Engineer: The target is a bacterial DUF503 domain-containing protein.

Target sequence: MVVGCLELTLAIPASSLKEKRSVVKRVLERARNRFNVSTAEVELNDDPRRAKLGIVAVSNDGPFVNSVLDKVLDFVEDDTLGRAEVIESKLELVHV

Starting binder: SSLFEELREELREVVEDPDDDEDAFLQKVNKIIAKFMPKLFGGGGSSGSQAVAFRLLLRIVTRYLRRIRRKLERRRRRQ

Computed backbone of the complex, before any changes:
């Protein structure tokens, strides 16, 4: 069994914290709707220009989890084009 | 309190289900994670406490997945 964790850092050139949170909320909701993953903003919540996102999936198939999380990264980059930039990503797999 | 205690209780109930197969266990765990992540992080807490909360979430999930794995291993040995 595998716990997959993708952490993404976004740079968001928003004019306010409210606008930043709207960008983050939209992409996280759309990712949850498209993929069998759980998502949240897990750090930098009060930073008006950056967000750190946590994405989690659990499966019996490590290559599958890795593939899904890679697709989530691609989706986030595409869905936020023009509103945010992924400036850092980290993928971890914990085999149990 | 109590979001982490609720999380642990729901995961415990999954492990204790006598009839689930591996796919059913994993689907239930994923649904529980999806339920609790917005609750744990939706309140606008400080960045430091949320980073700790995220790592604790992952540690708890990993612990209960190990219990599910041991349960499934015991079933295989009895077949």
């Amino acid at each position: 069994m595998v716990v997959g964790c993708l952490e993404l850092t976004l740079a968001i050139p928003a004019s306010s914290l409210k606008e930043k949170r709207s960008v983050v909320k939209r992409v996280l909701e759309r990712a949850r709707n498209r993929f069998n993953v759980s998502t949240a903003e897990v750090e930098l919540n009060d930073d008006p220009r950056r967000a750190k996102l946590g994405i989690v999936a659990v499966s019996n198939d490590g290559p599958f989890v890795n593939s899904v999380l890679d697709k989530v990264l691609d989706f986030v980059e595409d869905d936020t084009l023009g509103r945010a930039e992924v400036i850092e990503s980290k993928l971890e797999l914990v085999h149990v | 309190s109590s979001l982490f205690e609720e999380l642990r209780e729901e995961l415990r109930e999954v492990v204790e289900d006598p009839d689930d197969d591996e796919d059913a266990f994993l689907q239930k765990v994923n649904k529980i994670i999806a339920k609790f992540m917005p609750k744990l992080f939706g309140g606008g807490g400080s960045s430091g406490s949320q980073a700790v909360a995220f790592r604790l979430l992952l540690r708890i999930v990993t612990r209960y997945l190990r219990r599910i794995r041991r349960k499934l291993e015991r079933r295989r040995r009895r077949q």

Analyst: Structures and outcomes alike are computed, so each verdict is a prediction, not a measurement.

Engineer: Is the L26E/I68V design predicted to bind more strongly or more weakly than the start?

Analyst: More weakly, so the start remains the template, the best design so far. In binder helix 2, L26 rests against target M1, S59 and N60. Glutamate hydrogen-bonds to S59 and N60 but leaves M1, while the shorter valine at 68, in helix 3, also loses M1. Less nonpolar cover for that methionine may be the cost, though neither mutation can be blamed alone.

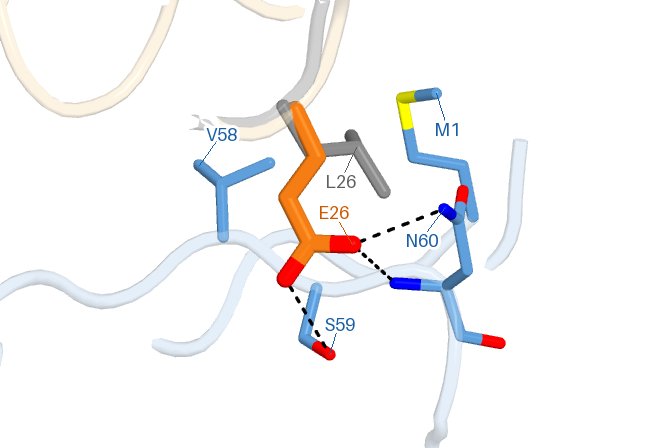
L26E, with the old side chain in gray, the new one in orange, and target M1, V58, S59 and N60 in blue. Only one of the repeated predictions is pictured each time, with dashes for its possible hydrogen bonds; the text counts only contacts that most of the models share.

Engineer: Does predicted binding survive R69E intact?

Analyst: No, it weakens sharply. R69, in helix 3, lies against target M1 and V96, and the glutamate design has no reliable placement. V96 ends the target chain shown, so an acid might be repelled by its terminal carboxylate, besides lacking arginine's reach.

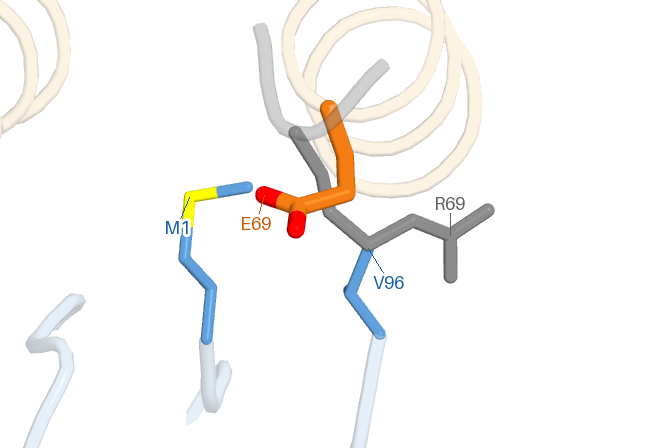
R69E beside target M1 and V96.

Engineer: Does M37K reduce predicted binding to the target?

Analyst: Yes, greatly. M37, in helix 2, spreads over target strand residues S38, T39, A40 and V56. With lysine, the binder's position becomes uncertain. Lysine is similarly long and flexible, but burying its charge is probably costly.

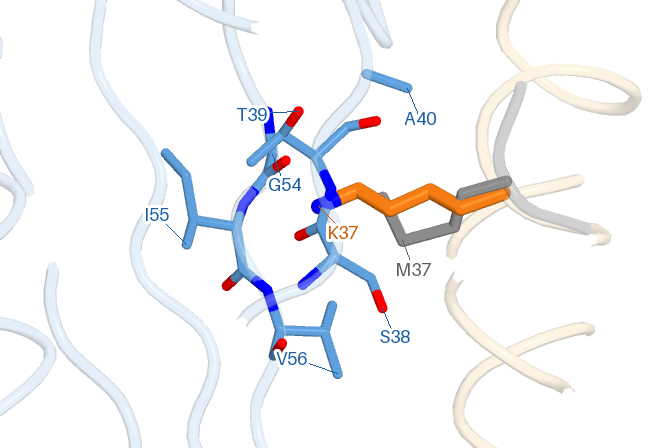
M37K laid onto the template's pose, near target S38, T39, A40 and V56.

Engineer: Which word fits the L65D design's modelled binding: stronger or weaker?

Analyst: Weaker, by a wide margin. L65, in helix 3, sits among the target's nonpolar M1, V58 and V96. Aspartate is shorter and charged, likely a poor match for that patch, and no dependable complex emerges.

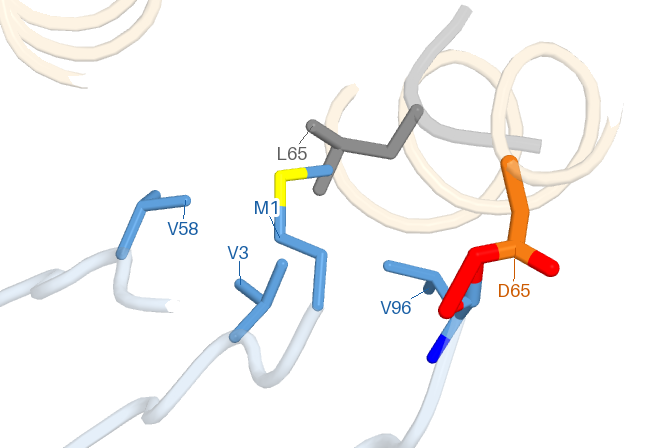
L65D among target M1, V3, V58 and V96.

Engineer: Is binding expected to survive M37Q intact?

Analyst: No, it falls steeply. Methionine's fit against target S38, T39, A40 and V56 again gives way to an uncertain arrangement. Glutamine is neutral, so charge alone cannot explain both mutations at 37. The site seems to prefer a nonpolar side chain.

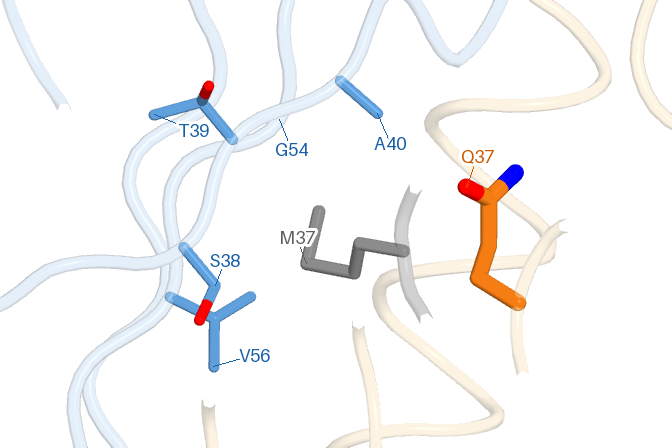
M37Q overlaid on the template's pose, with target S38, T39, A40 and V56.

Engineer: Does R55S reduce computed binding?

Analyst: Yes, severely. From helix 3, R55 forms salt bridges with target E7 and E92, despite the nearby positive charge of target K90. Serine has neither the charge nor the length for those bridges, and the design cannot be placed with confidence.

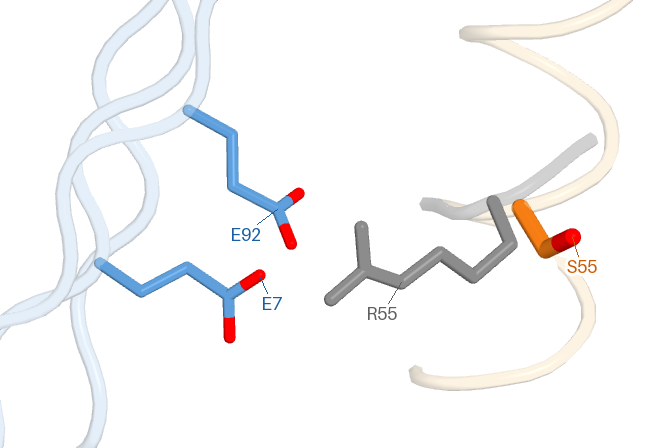
R55S superimposed on the template's pose, facing target E7 and E92.

Engineer: And with R55N, is predicted binding stronger or weaker?

Analyst: Weaker, though the drop is smaller than with serine. The bound arrangement is again unclear, so contacts cannot explain that difference. Both neutral replacements fall short, suggesting that the target's E7 and E92 favor a positive partner.

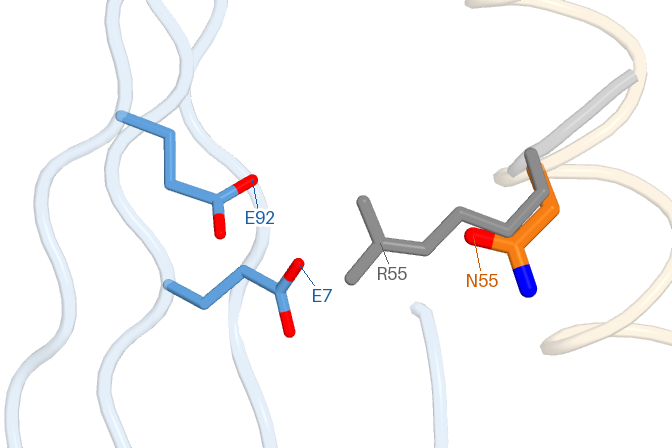
R55N with target E7 and E92.

Engineer: Does modelled binding come through D23Q/L65Y intact?

Analyst: No, it weakens greatly. D23, in helix 2, only grazes target N60, whereas L65 nestles against target M1, V58 and V96. The double mutant finds no convincing position. Tyrosine may be too bulky or polar for that patch, but this design cannot separate the two mutations.

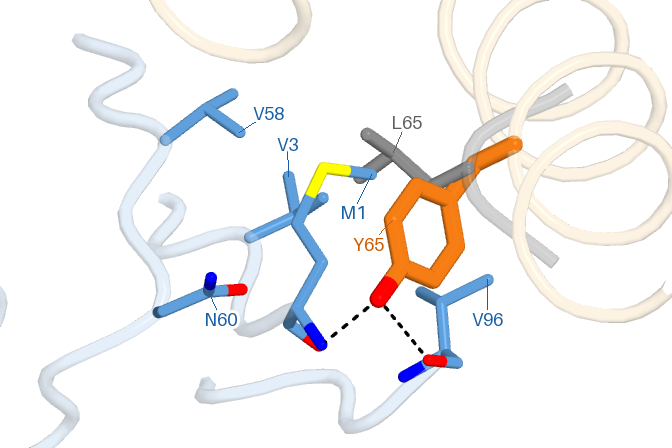
L65Y near target M1, V3, V58, N60 and V96.

Engineer: Is L26I predicted to reduce binding?

Analyst: No, it increases it, and this design becomes the template. Isoleucine keeps leucine's contacts with target M1, S59 and N60 and adds V58. Elsewhere, binder E22 gains contact with target M1, while binder S47 stops touching target E43. Branching closer to the backbone appears to fit the patch better while preserving the nonpolar character that glutamate lacks.

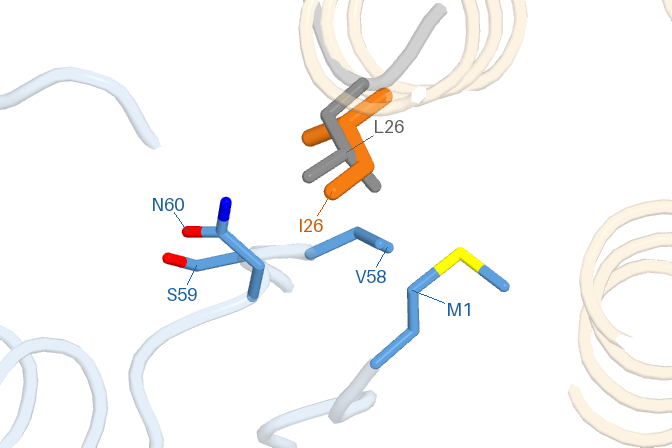
L26I beside target M1, V58, S59 and N60.

Engineer: On that template, does I33V/R69M make predicted binding stronger or weaker?

Analyst: Much weaker. Valine at 33, in helix 2, still touches target V56, and methionine at 69 still meets target M1 and V96, so the contacts do not explain the loss. A smaller side chain at 33 or the missing positive charge at 69 could contribute.

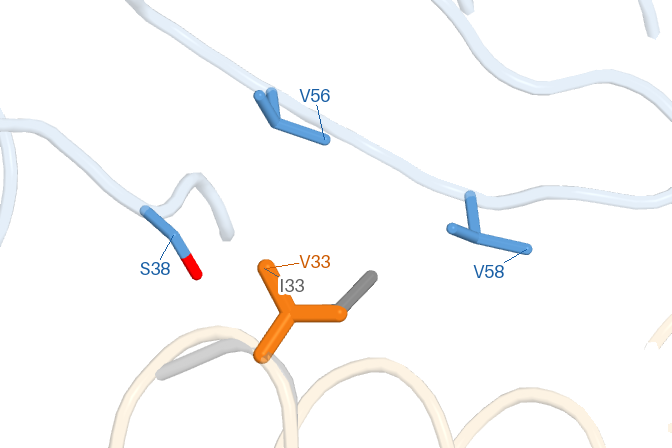
I33V with target S38, V56 and V58.

Engineer: Does computed binding survive V29F/N30L intact?

Analyst: No, it drops heavily. Both positions lie in helix 2, where V29 just brushes target V58, and N30 presses against V58 and hydrogen-bonds to its backbone. The new design has no trustworthy placement. Leucine's side chain cannot make that bond, and phenylalanine may crowd the site; either could be responsible.

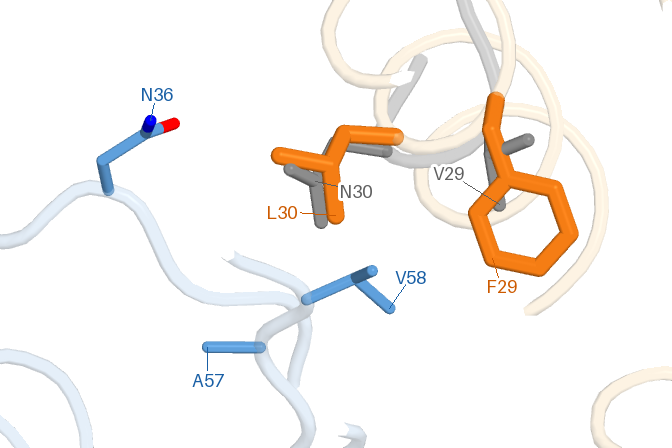
V29F/N30L laid onto the template's pose, near target N36, A57 and V58.

Engineer: Does Q50R/F54K reduce expected binding?

Analyst: Yes, by a lot. In helix 3, Q50 hydrogen-bonds to target N45, and F54 covers target C5, E7, V42, G54 and V56. With both mutated, the complex is poorly defined. Trading a broad aromatic ring for a charged chain is a plausible cause, although arginine at 50 may share the blame.

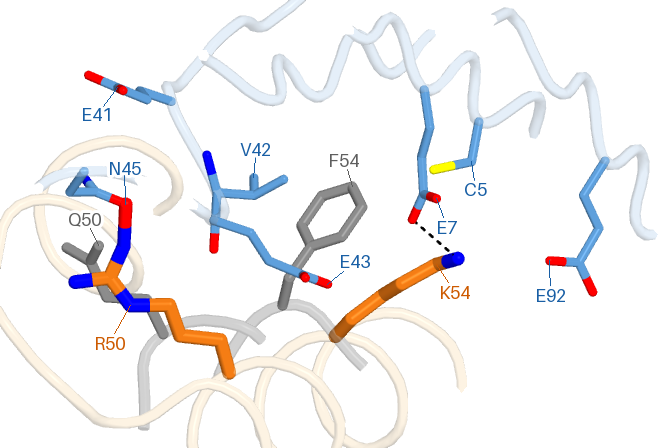
Q50R/F54K with target residues including C5, E7, V42 and N45.

Engineer: Pick the word for the P38Q/Q50N design's predicted binding: stronger or weaker?

Analyst: Stronger, so both mutations join L26I in the template. P38, in helix 2, has no lasting target contact, while glutamine hydrogen-bonds to the backbone of target T39. Asparagine at 50 keeps the bond to target N45 and adds contact with V42, though binder E22 loses target M1. Removing proline might also steady the helix, but the credit belongs to the pair.

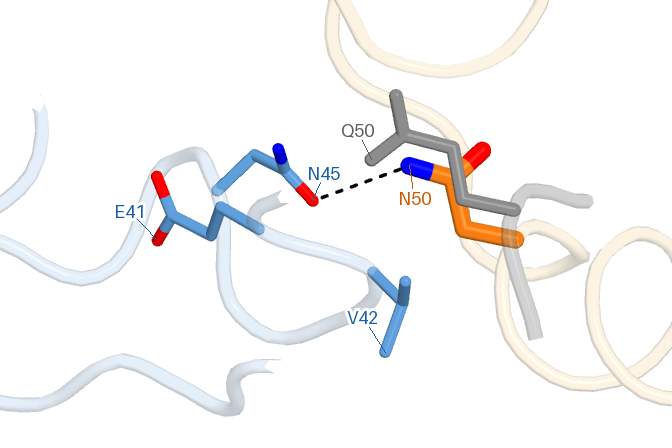
Q50N beside target E41, V42 and N45.

Engineer: Does predicted binding survive S49A intact?

Analyst: Yes, intact, but with no gain the template keeps serine. Position 49 is in the binder loop before helix 3, and neither residue consistently touches the target, so the hydroxyl seems dispensable.

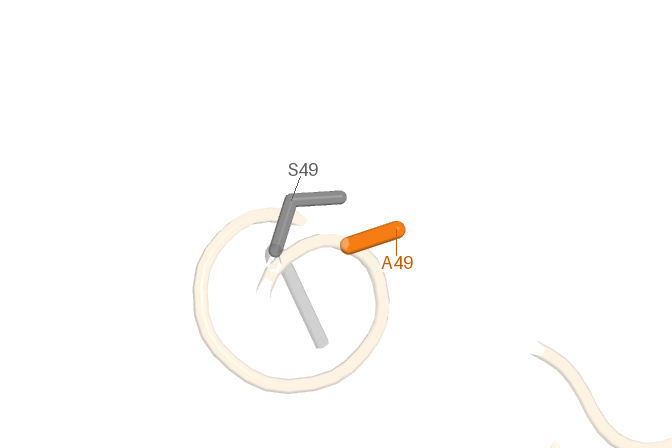
S49A, with no target residue close enough to draw.

Engineer: Does G44P reduce modelled binding?

Analyst: No, binding holds at about the same level, and glycine stays. Neither residue engages the target from this spot in the same loop, which apparently tolerates proline's stiffer backbone.

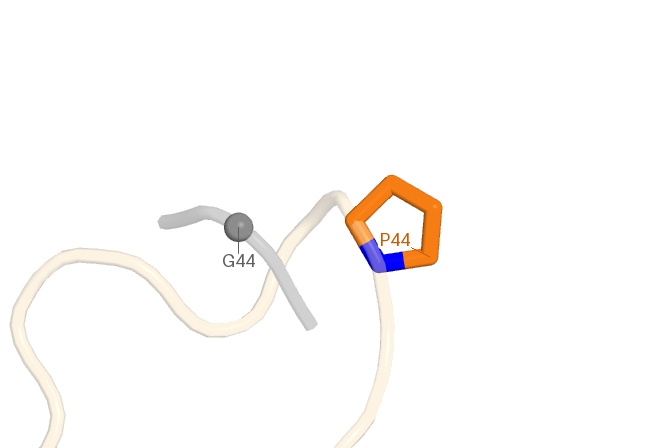
G44P, with no target residue within drawing range.

Engineer: Is the F25M design's computed binding stronger or weaker?

Analyst: Neither; about equal, so the template is unchanged. Although position 25 is in helix 2, neither phenylalanine nor methionine keeps up a target contact, which may be why this nonpolar swap matters little.

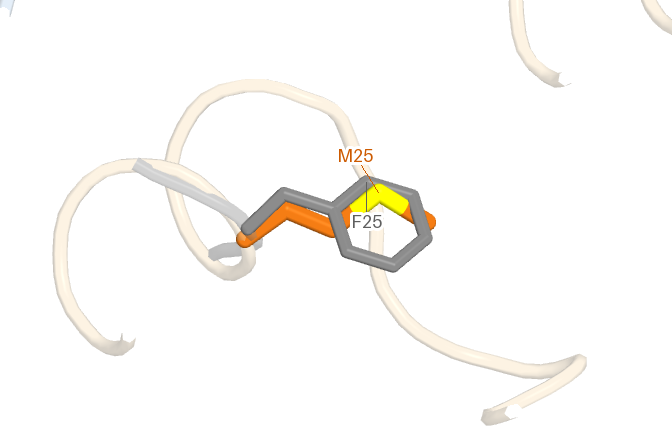
F25M, with no target residue near enough to show.

Engineer: Is binding predicted to survive D23Q alone?

Analyst: Yes, it is about the same, and the mutation is not carried forward. In this template, D23 hydrogen-bonds to target N60. Glutamine only skims it, and binder R69 loses contact with target M1, so neither interaction looks essential. That points toward L65Y as the problem in D23Q/L65Y, although the templates differ.

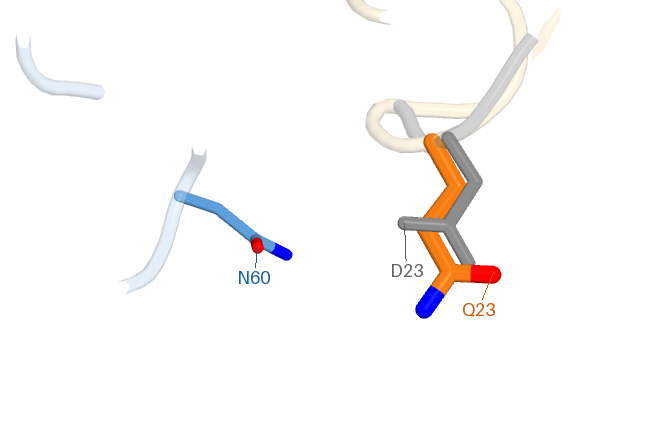
D23Q next to target N60.

Engineer: Does F41Y reduce predicted binding?

Analyst: Yes, it reduces it, so phenylalanine stays. F41, in helix 2, leans on target A40 and V42. Tyrosine retains only A40, and binder N50 loses its hydrogen bond to target N45. The added hydroxyl may shift the ring and disturb the neighboring contacts.

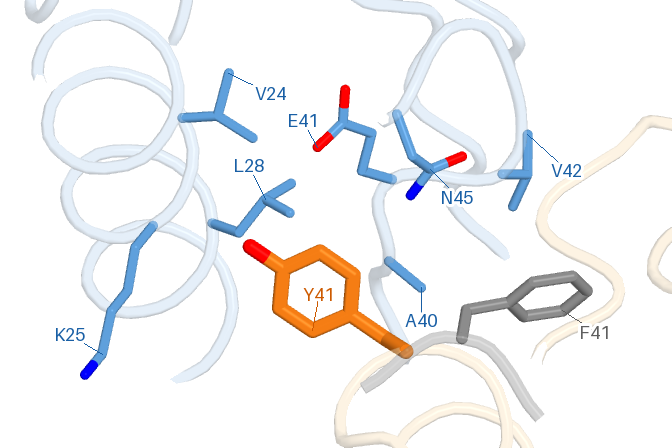
F41Y with target residues including A40, E41, V42 and N45.

Engineer: Which design is best overall?

Analyst: The one carrying L26I/P38Q/Q50N, which is predicted to bind far better than the start and has a confidently modelled interface.

Its sequence: SSLFEELREELREVVEDPDDDEDAFIQKVNKIIAKFMQKLFGGGGSSGSNAVAFRLLLRIVTRYLRRIRRKLERRRRRQ

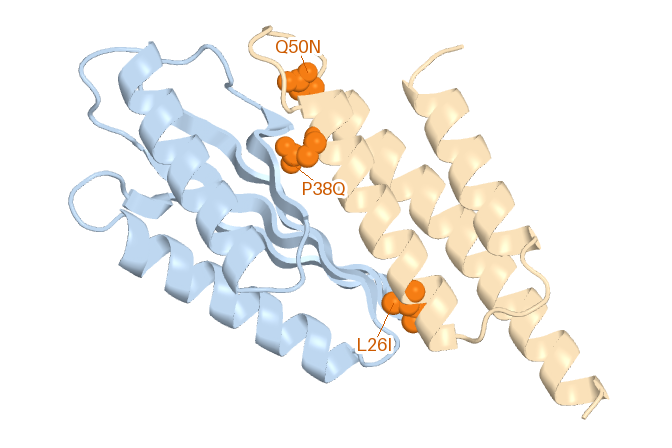
The whole final complex, with the target in pale blue, the binder in pale orange, and the L26I/P38Q/Q50N side chains as orange spheres.

Engineer: What does this target want from a binder?

Analyst: The predictions favor two helices laying nonpolar side chains across the target's strands. Binder I26 and L65 cover the target's M1, V58 and V96 patch, while binder I33, M37, F41, F54 and L58 cover the face around target C5, A40, V42 and V56. Isoleucine is preferred to leucine at 26, methionine to polar residues at 37, and phenylalanine to tyrosine at 41.

Around that core, they favor arginine at binder position 55 for target E7 and E92, and at 69 beside target V96. Binder amides N30, Q38 and N50 hydrogen-bond to target V58, T39 and N45, respectively, though the evidence for their value comes from paired mutations.

They argue against charged or polar groups on the nonpolar patches, neutral replacements at 55, an acid at 69 and probably a bulky ring at 65. Binder positions 23, 25, 44 and 49 tolerate the single mutations tried, with no predicted gain.